The target is a tyrosine specific protein phosphatases domain-containing protein from Schleiferilactobacillus, and the binder is a 78-residue minibinder built from three helices. No laboratory measurements stand behind what follows; the structures and the binding effects are all computational predictions.

Target sequence: MTQRLLPITSGWNFRELGGYPTKTGETTKYHKILRSGGLEKLNKTDQQYLIDYGLNIDMDFRSTEEREDYPDVVPEGVRYIFNPVLAEDETQNSKTAAQLKEQMRQDPQNGYAHMLQVYRDIVHQTHTQDAYKRFFDALLTNEQDGQTLLFHCAAGKDRTGMGAYFFLSALDVPEDVILEDYLLTNTVTKERLADMVKAVRADGGNETMVKNIQSLYSVSADYLAAARHAIDNMSGSTPNYLKEVLSLSDDDLADLKRIYTEKK

Starting binder sequence: MTIDELMKMFRKIKEKAKKGDNPKDIKNLLIQLIILLFRFLNDDDDDDDDDDDDDEEDVEIAFKLLDDIEQVFNYIKD

Predicted complex (target, then binder):
């Protein structure tokens, strides 16, 4: 049985994307691709573990502000690539904020609605699309067996989860397997979220606030579905989106399968 | 509390976390900030003399702060 979570004690949500089946009978390679939360507190033991694992590229999806506040501890010899996924220009979503404010007054699901919109924005925004193009460019350069690319954001759930969705989709991993990988973040966050809920109730938070906190600090099949619906509306399918919006050629897709999958 | 006061509170919490203050104390401050942010978002007192564009920006900032709080929880590792 493949171990998903890496034994990293000074980090969060570190896991392997190897060992997944493709629709055409291949399996994703081990020691090629990792996803995680932030690297800002990696101790020397964990840095050495990642070096020995084959870590070659650290791709950071976080904002400039997040990087400045919590710089990655980049293990020796690892190439750091700064590739912020979310737009830092606030003007694109001003009317969405007004809609959310009105919903907050009327509906305890306003955190849920915010999260749905985050995933739709990831699909639609040109800046975000360009960042995922650069993600695939880096994946295509990481050709040697045993050389690992790690991609991460702060918690390893949303920006990183969509990166995993696009990557695994490009390899023809079945969508139910991709969803299972996406939802593993809830296993990792379960205890912390329960502690937050307890503390919020103890400090006088109501059940509306609890529901909103649960939505904001977990992942849901509905969030991934919102991204998939946006993709379907825009391009008809995820394979079309990968080719038409993320500009992956047939040669690029063949190269990704050669680099990241192996035949059974 | 105003959005600017909430932002200032968050910056102070981040500095305490970077300084290595007690993780339990930092967690308690973050929980208080979360509650204040949701109270800010749920404020029923509508002020007719304010610009609606300011309200939209403030809501976006409040959700950004709620998102950024997760990073601080990861940083202080329980």
């Amino acid at each position: 049985m493949t171990q998903r979570l890496l034994p990293i004690t000074s980090g969060w949500n570190f896991r392997e994307l190897g060992g997944y089946p493709t629709k055409t009978g291949e399996t994703t390679k081990y020691h090629k691709i990792l996803r995680s939360g932030g690297l800002e507190k990696l101790n020397k033991t964990d840095q050495q573990y990642l070096i020995d694992y084959g870590l070659n590229i650290d791709m950071d999806f976080r904002s400039t502000e997040e990087r400045e506040d919590y710089p990655d501890v980049v293990p020796e010899g690892v190439r750091y690539i700064f590739n912020p996924v979310l737009a830092e220009d606030e003007t694109q979503n001003s009317k969405t904020a007004a809609q959310l404010k009105e919903q907050m007054r009327q509906d305890p699901q306003n955190g849920y609605a915010h999260m749905l919109q985050v995933y739709r924005d990831i699909v639609h925004q040109t800046h975000t699309q360009d960042a995922y193009k650069r993600f695939f460019d880096a994946l295509l350069t990481n050709e040697q067996d045993g050389q690992t690319l790690l991609f991460h954001c702060a918690a390893g759930k949303d920006r990183t989860g969509m990166g995993a969705y696009f990557f695994l989709s490009a390899l023809d991993v079945p969508e139910d397997v991709i969803l299972e990988d996406y939802l593993l973040t809830n296993t990792v966050t379960k205890e912390r979220l329960a502690d937050m809920v307890k503390a919020v109730r103890a400090d006088g938070g109501n059940e509306t606030m609890v529901k909103n906190i649960q939505s904001l600090y977990s992942v849901s099949a509905d969030y991934l579905a919102a991204a998939r619906h946006a993709i379907d509306n825009m391009s008809g399918s995820t394979p079309n989106y990968l080719k038409e919006v993320l500009s992956l050629s047939d040669d690029d897709l063949a190269d990704l399968k050669r680099i990241y999958t192996e035949k059974k | 509390m105003t959005i600017d006061e909430l932002m200032k509170m968050f910056r102070k919490i981040k500095e305490k976390a970077k300084k290595g203050d007690n993780p339990k104390d930092i967690k308690n401050l973050l929980i208080q900030l979360i509650i204040l942010l949701f109270r800010f978002l749920n404020d029923d007192d509508d002020d007719d003399d304010d610009d609606d564009d300011d309200d939209e920006e403030d809501v976006e900032i409040a959700f950004k702060l709620l998102d950024d709080i997760e990073q601080v929880f990861n940083y202080i590792k329980d």

The site poses a mixed chemical problem. Part of it is greasy: the target's Ala199, Val200, Met209, Ile213 and Leu216 offer a nonpolar surface, with Met104 nearby. Around this lie charges of both signs, acidic at Glu65, Glu66 and Asp69, basic at Lys101, Lys157 and Arg192. Aromatic residues, Trp12, Tyr70 and Tyr217, add flat surfaces. A binder has to bury nonpolar side chains in the first region and match charge and polarity in the second. At the start, its helix 2 lies over the greasy part, while helix 3 runs past both kinds of surface.

## Trial 1: positions 38 and 66

Rate Phe38→Ile/Leu66→Tyr as a modification to the binder's binding. In the parent sequence, Phe38 on helix 2 lies against the target's Met209, Asn212, Ile213 and Leu216. Leu66 on helix 3 touches Leu216, and its backbone hydrogen-bonds to Tyr217.

Prediction: harmful, most likely. The parent sequence stays. Ile38 loses Leu216, while Tyr66 gains His114 and Met115 and keeps the backbone bond. The extra contacts at 66 bring no overall gain, perhaps because a bulky, polar-tipped ring suits this spot poorly. The pair can't be separated.

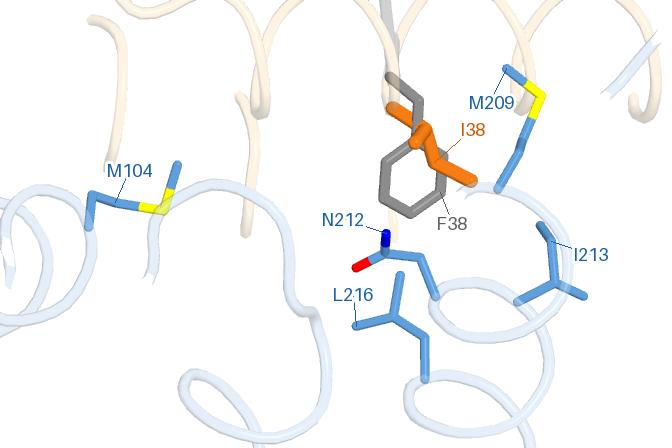
Phe38→Ile in close-up, old side chain gray, new one orange, and target residues Met104, Met209, Asn212, Ile213 and Leu216 blue. Throughout, dashed lines are the polar contacts of just the one model drawn; the text follows the consensus of the predictions, so the two can differ.

## Trial 2: positions 38 and 59

Is the effect of Phe38→Asn/Val59→Tyr on affinity positive, negative, or null? Phe38 makes the nonpolar contacts just described; Val59, on helix 3, has no steady contact with the target.

Prediction: negative. The parent sequence is retained. Asn38 keeps only Met209, whereas Tyr59 picks up Met104. A likely reason is that a polar amide is a poor substitute for a greasy side chain here, though Tyr59 may contribute.

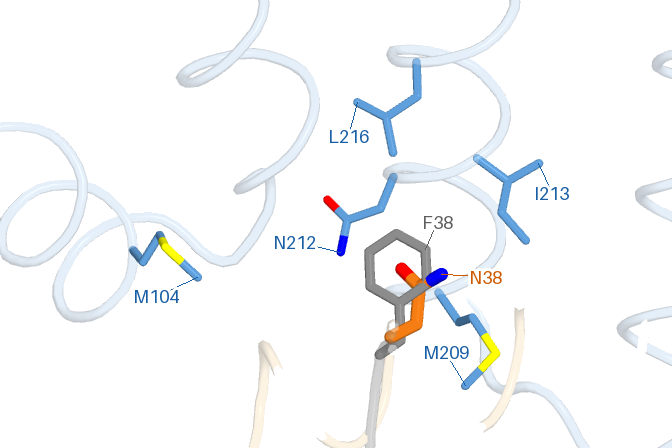
Phe38→Asn in close-up, with target residues Met104, Met209, Asn212, Ile213 and Leu216.

## Trial 3: positions 18 and 71

Does the Lys18→Tyr/Gln71→Ile variant show enhanced affinity over the parent sequence? Lys18, on helix 1, forms a salt bridge with the target's Asp69. Gln71, on helix 3, hydrogen-bonds to Glu40 and touches Tyr70 and Ala154.

Prediction: no, comparable. The mutations are not carried forward. Tyr18 hydrogen-bonds to the backbone of Asp69 and reaches Tyr70; Ile71 touches Glu66, Tyr70 and Ala154. The binder's Glu70 also loses its salt bridge with Lys157. New nonpolar contact may be offsetting lost polar bonds.

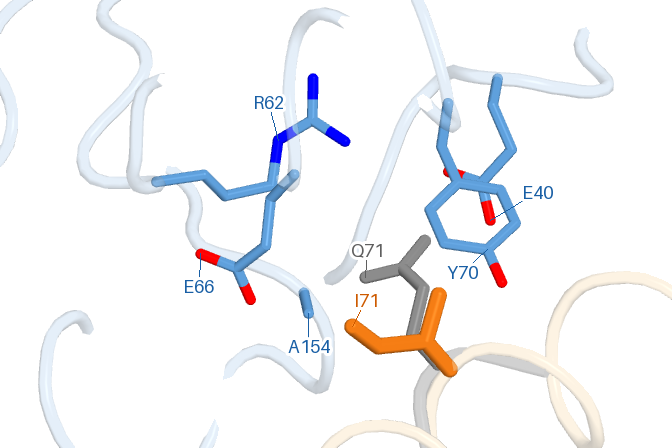
Gln71→Ile in close-up, with target residues Glu40, Arg62, Glu66, Tyr70 and Ala154.

## Trial 4: positions 66 and 67

Is the target predicted to be bound less tightly after Leu66→Asp/Asp67→Asn? Leu66 sits against Leu216, with its backbone bonded to Tyr217. Its neighbor Asp67 makes only marginal contact with His114.

Prediction: yes, much less tightly. The parent sequence stands. The model no longer places either residue reliably, so there are no new contacts to read. Putting a negative charge where a nonpolar side chain met Leu216 is the probable cause, but Asp67→Asn came along with it.

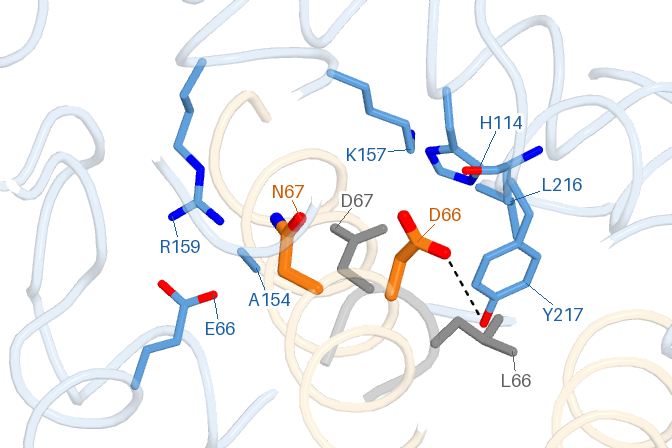
Leu66→Asp/Asp67→Asn in close-up, with target residues Glu66, His114, Ala154, Lys157, Arg159, Leu216 and Tyr217.

## Trial 5: positions 31 and 66

Ile31→Glu/Leu66→Gln: good idea or bad idea for binding? Ile31, on helix 2, nestles against the target's Ala199 and Val200. Leu66 holds its usual place by Leu216 and Tyr217.

Prediction: bad idea; binding drops sharply. Nothing is carried forward. Neither new side chain gets a dependable position. Both mutations swap a greasy side chain for a polar or charged one at a nonpolar contact, which probably accounts for the predicted loss, in shares that remain unknown.

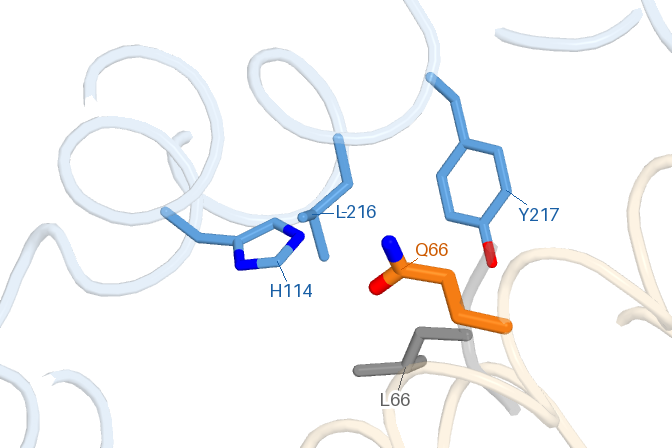
Leu66→Gln in close-up, with target residues His114, Leu216 and Tyr217.

## Trial 6: positions 44 and 66

Can the Asp44→Ser/Leu66→His variant out-bind the parent sequence? Asp44, in the loop between helices 2 and 3, only grazes Arg105. Leu66 is as before.

Prediction: no, it falls short. The parent sequence remains. His66 still touches Leu216, keeps the backbone bond to Tyr217 and adds a side-chain hydrogen bond to it. Ser44 has no steady contact, and Lys27 gains a salt bridge with Asp195. The contacts look richer, so they don't explain the loss.

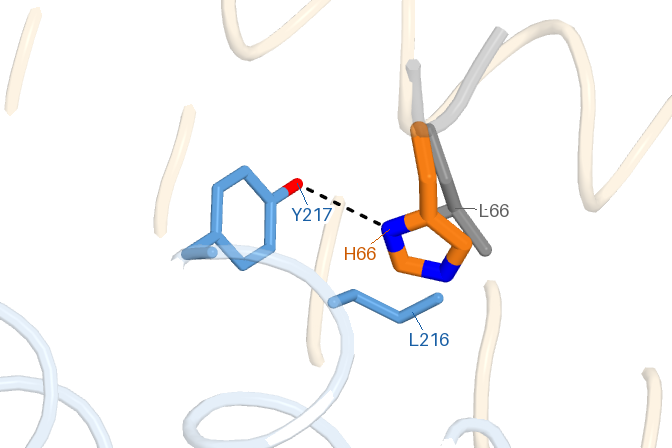
Leu66→His in close-up, with target residues Leu216 and Tyr217.

## Trial 7: positions 31 and 34

Rate Ile31→Phe/Ile34→Thr as a modification to the binder's binding. Both residues are on helix 2: Ile31 touches Ala199 and Val200, and Ile34 touches Ile213.

Prediction: harmful, most likely. The parent sequence is kept. The model settles on no clear position for Phe31 or Thr34. One mutation adds bulk and the other trades nonpolar surface for a hydroxyl; either could plausibly hurt.

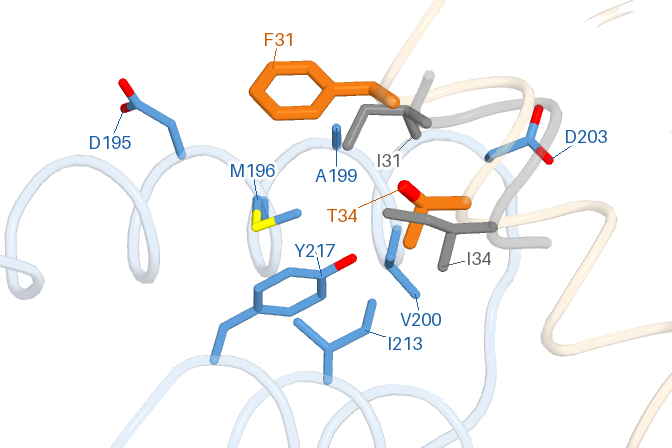
Ile31→Phe/Ile34→Thr in close-up, with target residues Asp195, Met196, Ala199, Val200, Asp203, Ile213 and Tyr217.

## Trial 8: positions 31 and 44

Is the effect of Ile31→Trp/Asp44→Trp on affinity positive, negative, or null? Ile31 has its contacts with Ala199 and Val200, and Asp44 its slight one with Arg105.

Prediction: strongly negative. Neither mutation is adopted. Both tryptophans lack a trustworthy placement. The largest side chain of all may be too big for the spot Ile31 fills, although Trp44 could share the blame.

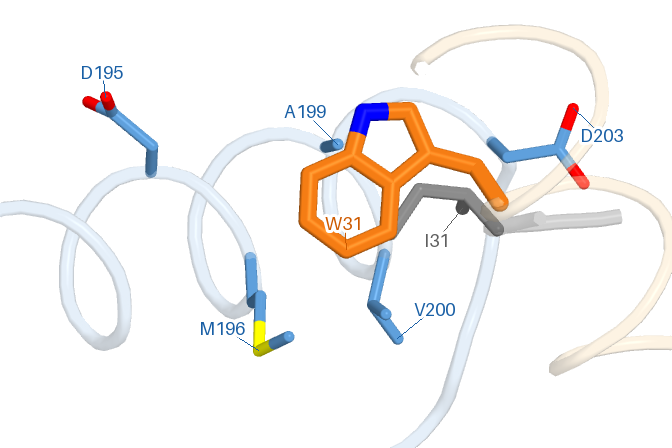
Ile31→Trp in close-up, with target residues Asp195, Met196, Ala199, Val200 and Asp203.

## Trial 9: positions 35 and 70

Does the Ile35→Ala/Glu70→Asp variant show enhanced affinity over the parent sequence? Ile35, on helix 2, covers Val200, Asp203 and Met209. Glu70, on helix 3, forms a salt bridge with Lys157 and touches Ala155 and Tyr217.

Prediction: no, diminished. The parent sequence goes on unchanged. Ala35 retains only Met209. Asp70, a shorter acid, pairs with Arg192 instead of Lys157 and still meets Tyr217. The lost nonpolar surface at 35 is a reasonable suspect, but the test doesn't isolate it.

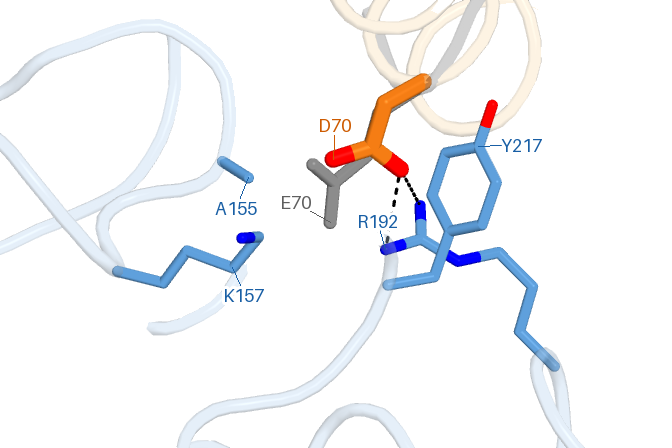
Glu70→Asp in close-up, with target residues Ala155, Lys157, Arg192 and Tyr217.

## Trial 10: positions 31 and 67

Is the target predicted to be bound less tightly after Ile31→Tyr/Asp67→Arg? Ile31 rests on Ala199 and Val200; Asp67 brushes His114.

Prediction: no, about equally tightly. The parent sequence is still the reference. Tyr31 meets Met196 and Ala199, giving up Val200, and Arg67 does no more than Asp67 did. The exchange of contacts may roughly balance, so an aromatic ring at 31 is not ruled out by size alone.

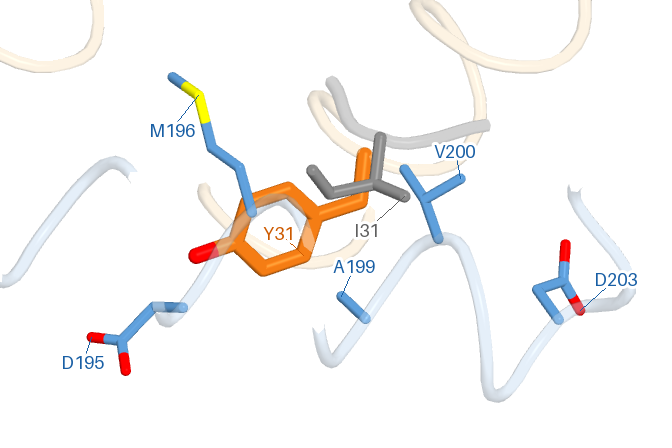
Ile31→Tyr in close-up, with target residues Asp195, Met196, Ala199, Val200 and Asp203.

## Trial 11: position 77

Lys77→Met: good idea or bad idea for binding? Lys77 lies near the binder's C-terminal end, with only a faint contact to Thr9.

Prediction: neither, really; binding holds steady. The mutation is not carried forward. Met77 reaches Trp12, and elsewhere Asp52 gains contact with Lys101 while Glu56 loses Ala98. One added nonpolar contact at the edge seems to be worth little.

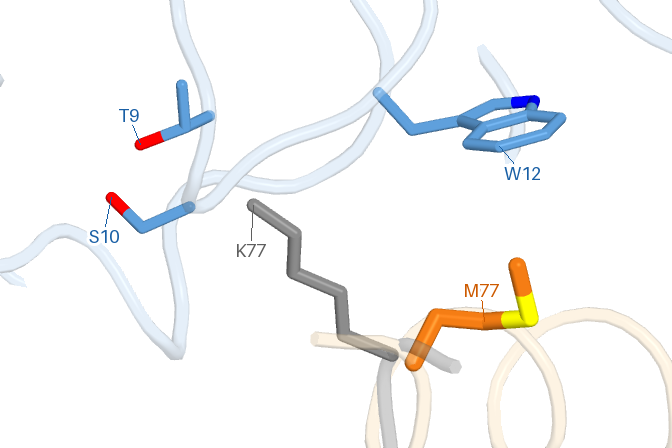
Lys77→Met in close-up, with target residues Thr9, Ser10 and Trp12.

## Trial 12: position 31

Can the Ile31→Val variant out-bind the parent sequence? Ile31 touches Ala199 and Val200, and this time nothing else is changed.

Prediction: yes, it can. Val31 is carried forward in a new parent sequence. It keeps both contacts and adds Asp203; Lys18 also touches Tyr70, and the backbone of Phe73 bonds to Arg192. A slightly smaller nonpolar side chain may simply fit better here.

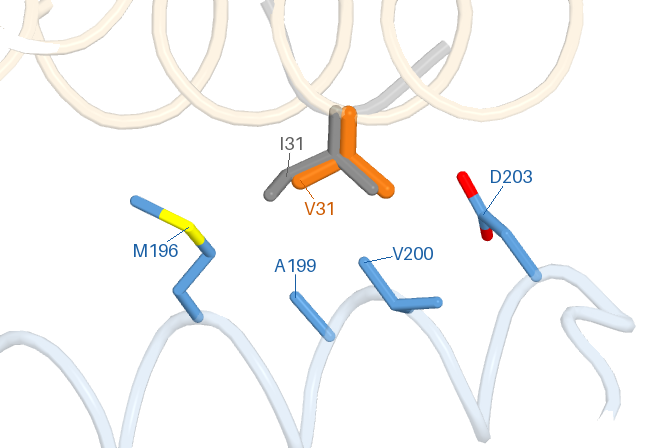
Ile31→Val in close-up, with target residues Met196, Ala199, Val200 and Asp203.

## Trial 13: positions 63 and 70

Rate Phe63→Met/Glu70→Asn as a modification to the binder's binding. Phe63, on helix 3, fills space against Met104, His114 and Leu216. Glu70 holds its salt bridge with Lys157 and touches Ala155 and Tyr217.

Prediction: very harmful, most likely. The parent sequence, with Val31, stays. Met63 keeps only His114, and Asn70 only Tyr217. The pair gives up both aromatic surface and a charge pairing, and their separate costs are unknown.

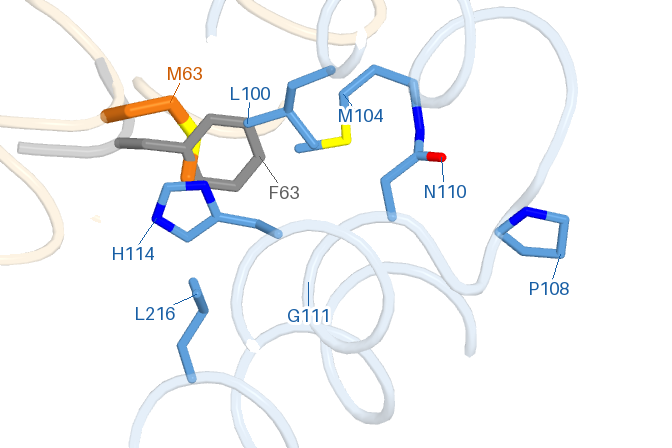
Phe63→Met in close-up, with target residues Leu100, Met104, Pro108, Asn110, Gly111, His114 and Leu216.

## Trial 14: positions 70 and 77

Is the effect of Glu70→Phe/Lys77→Ser on affinity positive, negative, or null? Glu70 has the contacts listed in trial 13, and the side chain of Lys77 now hydrogen-bonds to the backbone of Gly11.

Prediction: null. Neither mutation is kept. Phe70 loses the salt bridge but lies against Trp12, Met196 and Tyr217; Ser77 has just a trace of contact with Arg192. Aromatic contact may be making up for the missing charge.

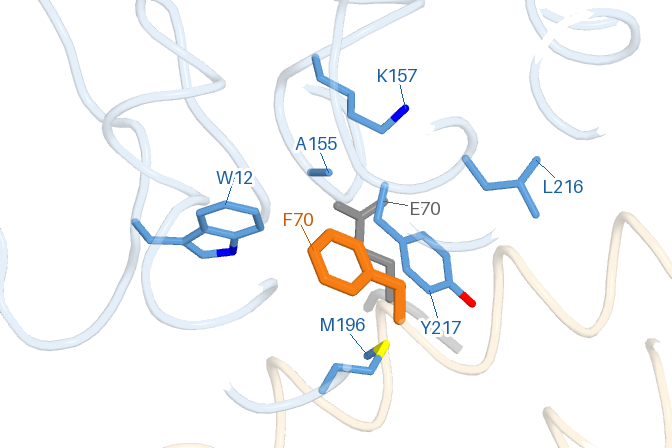
Glu70→Phe in close-up, with target residues Trp12, Ala155, Lys157, Met196, Leu216 and Tyr217.

## Trial 15: positions 73 and 74

Does the Phe73→Trp/Asn74→Asp variant show enhanced affinity over the parent sequence? Both residues are near the end of helix 3. Phe73 touches Met196, and its backbone bonds to Arg192; Asn74 touches Trp12.

Prediction: yes, enhanced. Trp73 and Asp74 join Val31 in the parent sequence. Trp73 covers Arg192 and Met196, and Asp74 keeps Trp12 while forming a salt bridge with Arg192. The opposite charge probably helps, but Trp73 may matter as much.

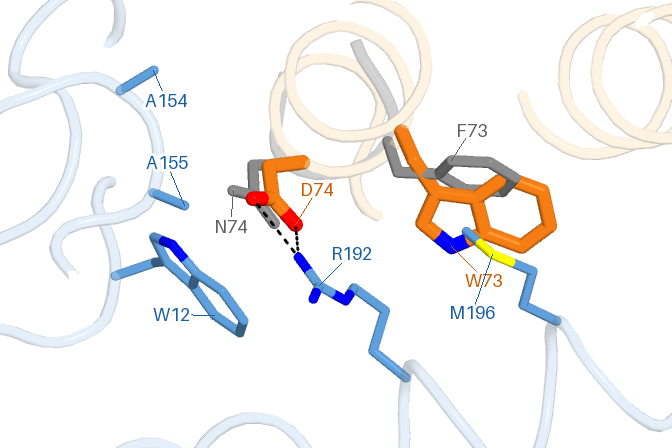
Phe73→Trp/Asn74→Asp in close-up, with target residues Trp12, Ala154, Ala155, Arg192 and Met196.

## Trial 16: positions 38 and 71

Is the target predicted to be bound less tightly after Phe38→Leu/Gln71→Tyr? Phe38 now touches Gln109, Met209, Asn212 and Ile213, and Gln71 touches Tyr70 and Ala154.

Prediction: no, more tightly. Both mutations enter the parent sequence. Leu38 keeps all but Gln109. Tyr71 spreads over Trp12, Glu40, Arg62, Glu66, Tyr70 and Ala154, with hydrogen bonds to Glu40 and Arg62. A side chain both aromatic and polar plausibly suits this mixed patch, though Leu38 could share the credit.

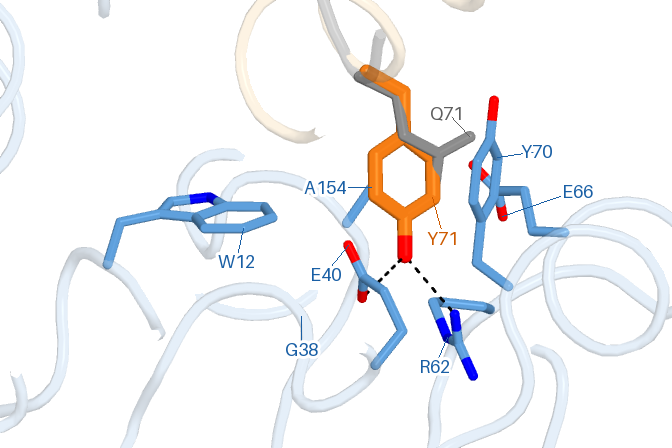
Gln71→Tyr in close-up, with target residues Trp12, Gly38, Glu40, Arg62, Glu66, Tyr70 and Ala154.

## The overall best

The parent sequence after trial 16 is the best design overall, carrying Val31, Leu38, Tyr71, Trp73 and Asp74. Its predicted binding is far better than that of the starting binder.

Final binder sequence: MTIDELMKMFRKIKEKAKKGDNPKDIKNLLVQLIILLLRFLNDDDDDDDDDDDDDEEDVEIAFKLLDDIEYVWDYIKD

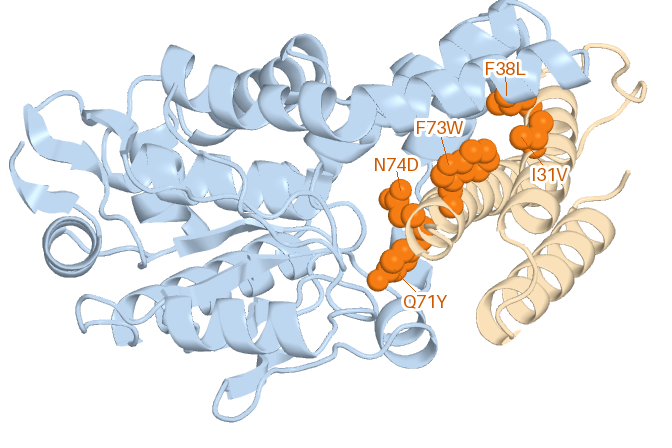
The whole final complex, target pale blue and binder pale orange, with the side chains that differ from the start as orange spheres.

## What this target wants from a binder

The predictions favor a nonpolar face on helix 2. Position 31 is best served by Val, the one choice there tested alone. Tyr is tolerated, while Glu, Phe and Trp all appear in losing pairs. Position 38 favors a greasy side chain: Leu sits in a winning pair, Ile and Asn in losing ones. Ile34 and Ile35 are best left alone, since their replacements came only in pairs predicted to be weaker.

On helix 3, Leu66 looks worth keeping: Tyr, Asp, Gln and His each accompany a predicted loss, always beside another mutation. Phe63 deserves similar caution. Position 71 favors Tyr, which can meet aromatic and polar neighbors together, and 73 and 74 favor Trp and Asp as a pair near Arg192. Position 70 is less clear: Glu pairs with Lys157 and Arg192 in the final model, yet Phe held steady.

At the edge, Lys18 and Lys14 match the acidic Asp69, although Tyr18 did no evident harm, and position 77 seems to matter little. The main thing to avoid is placing charge or polarity against the greasy surface; the next is assuming that more contacts must mean a better predicted result.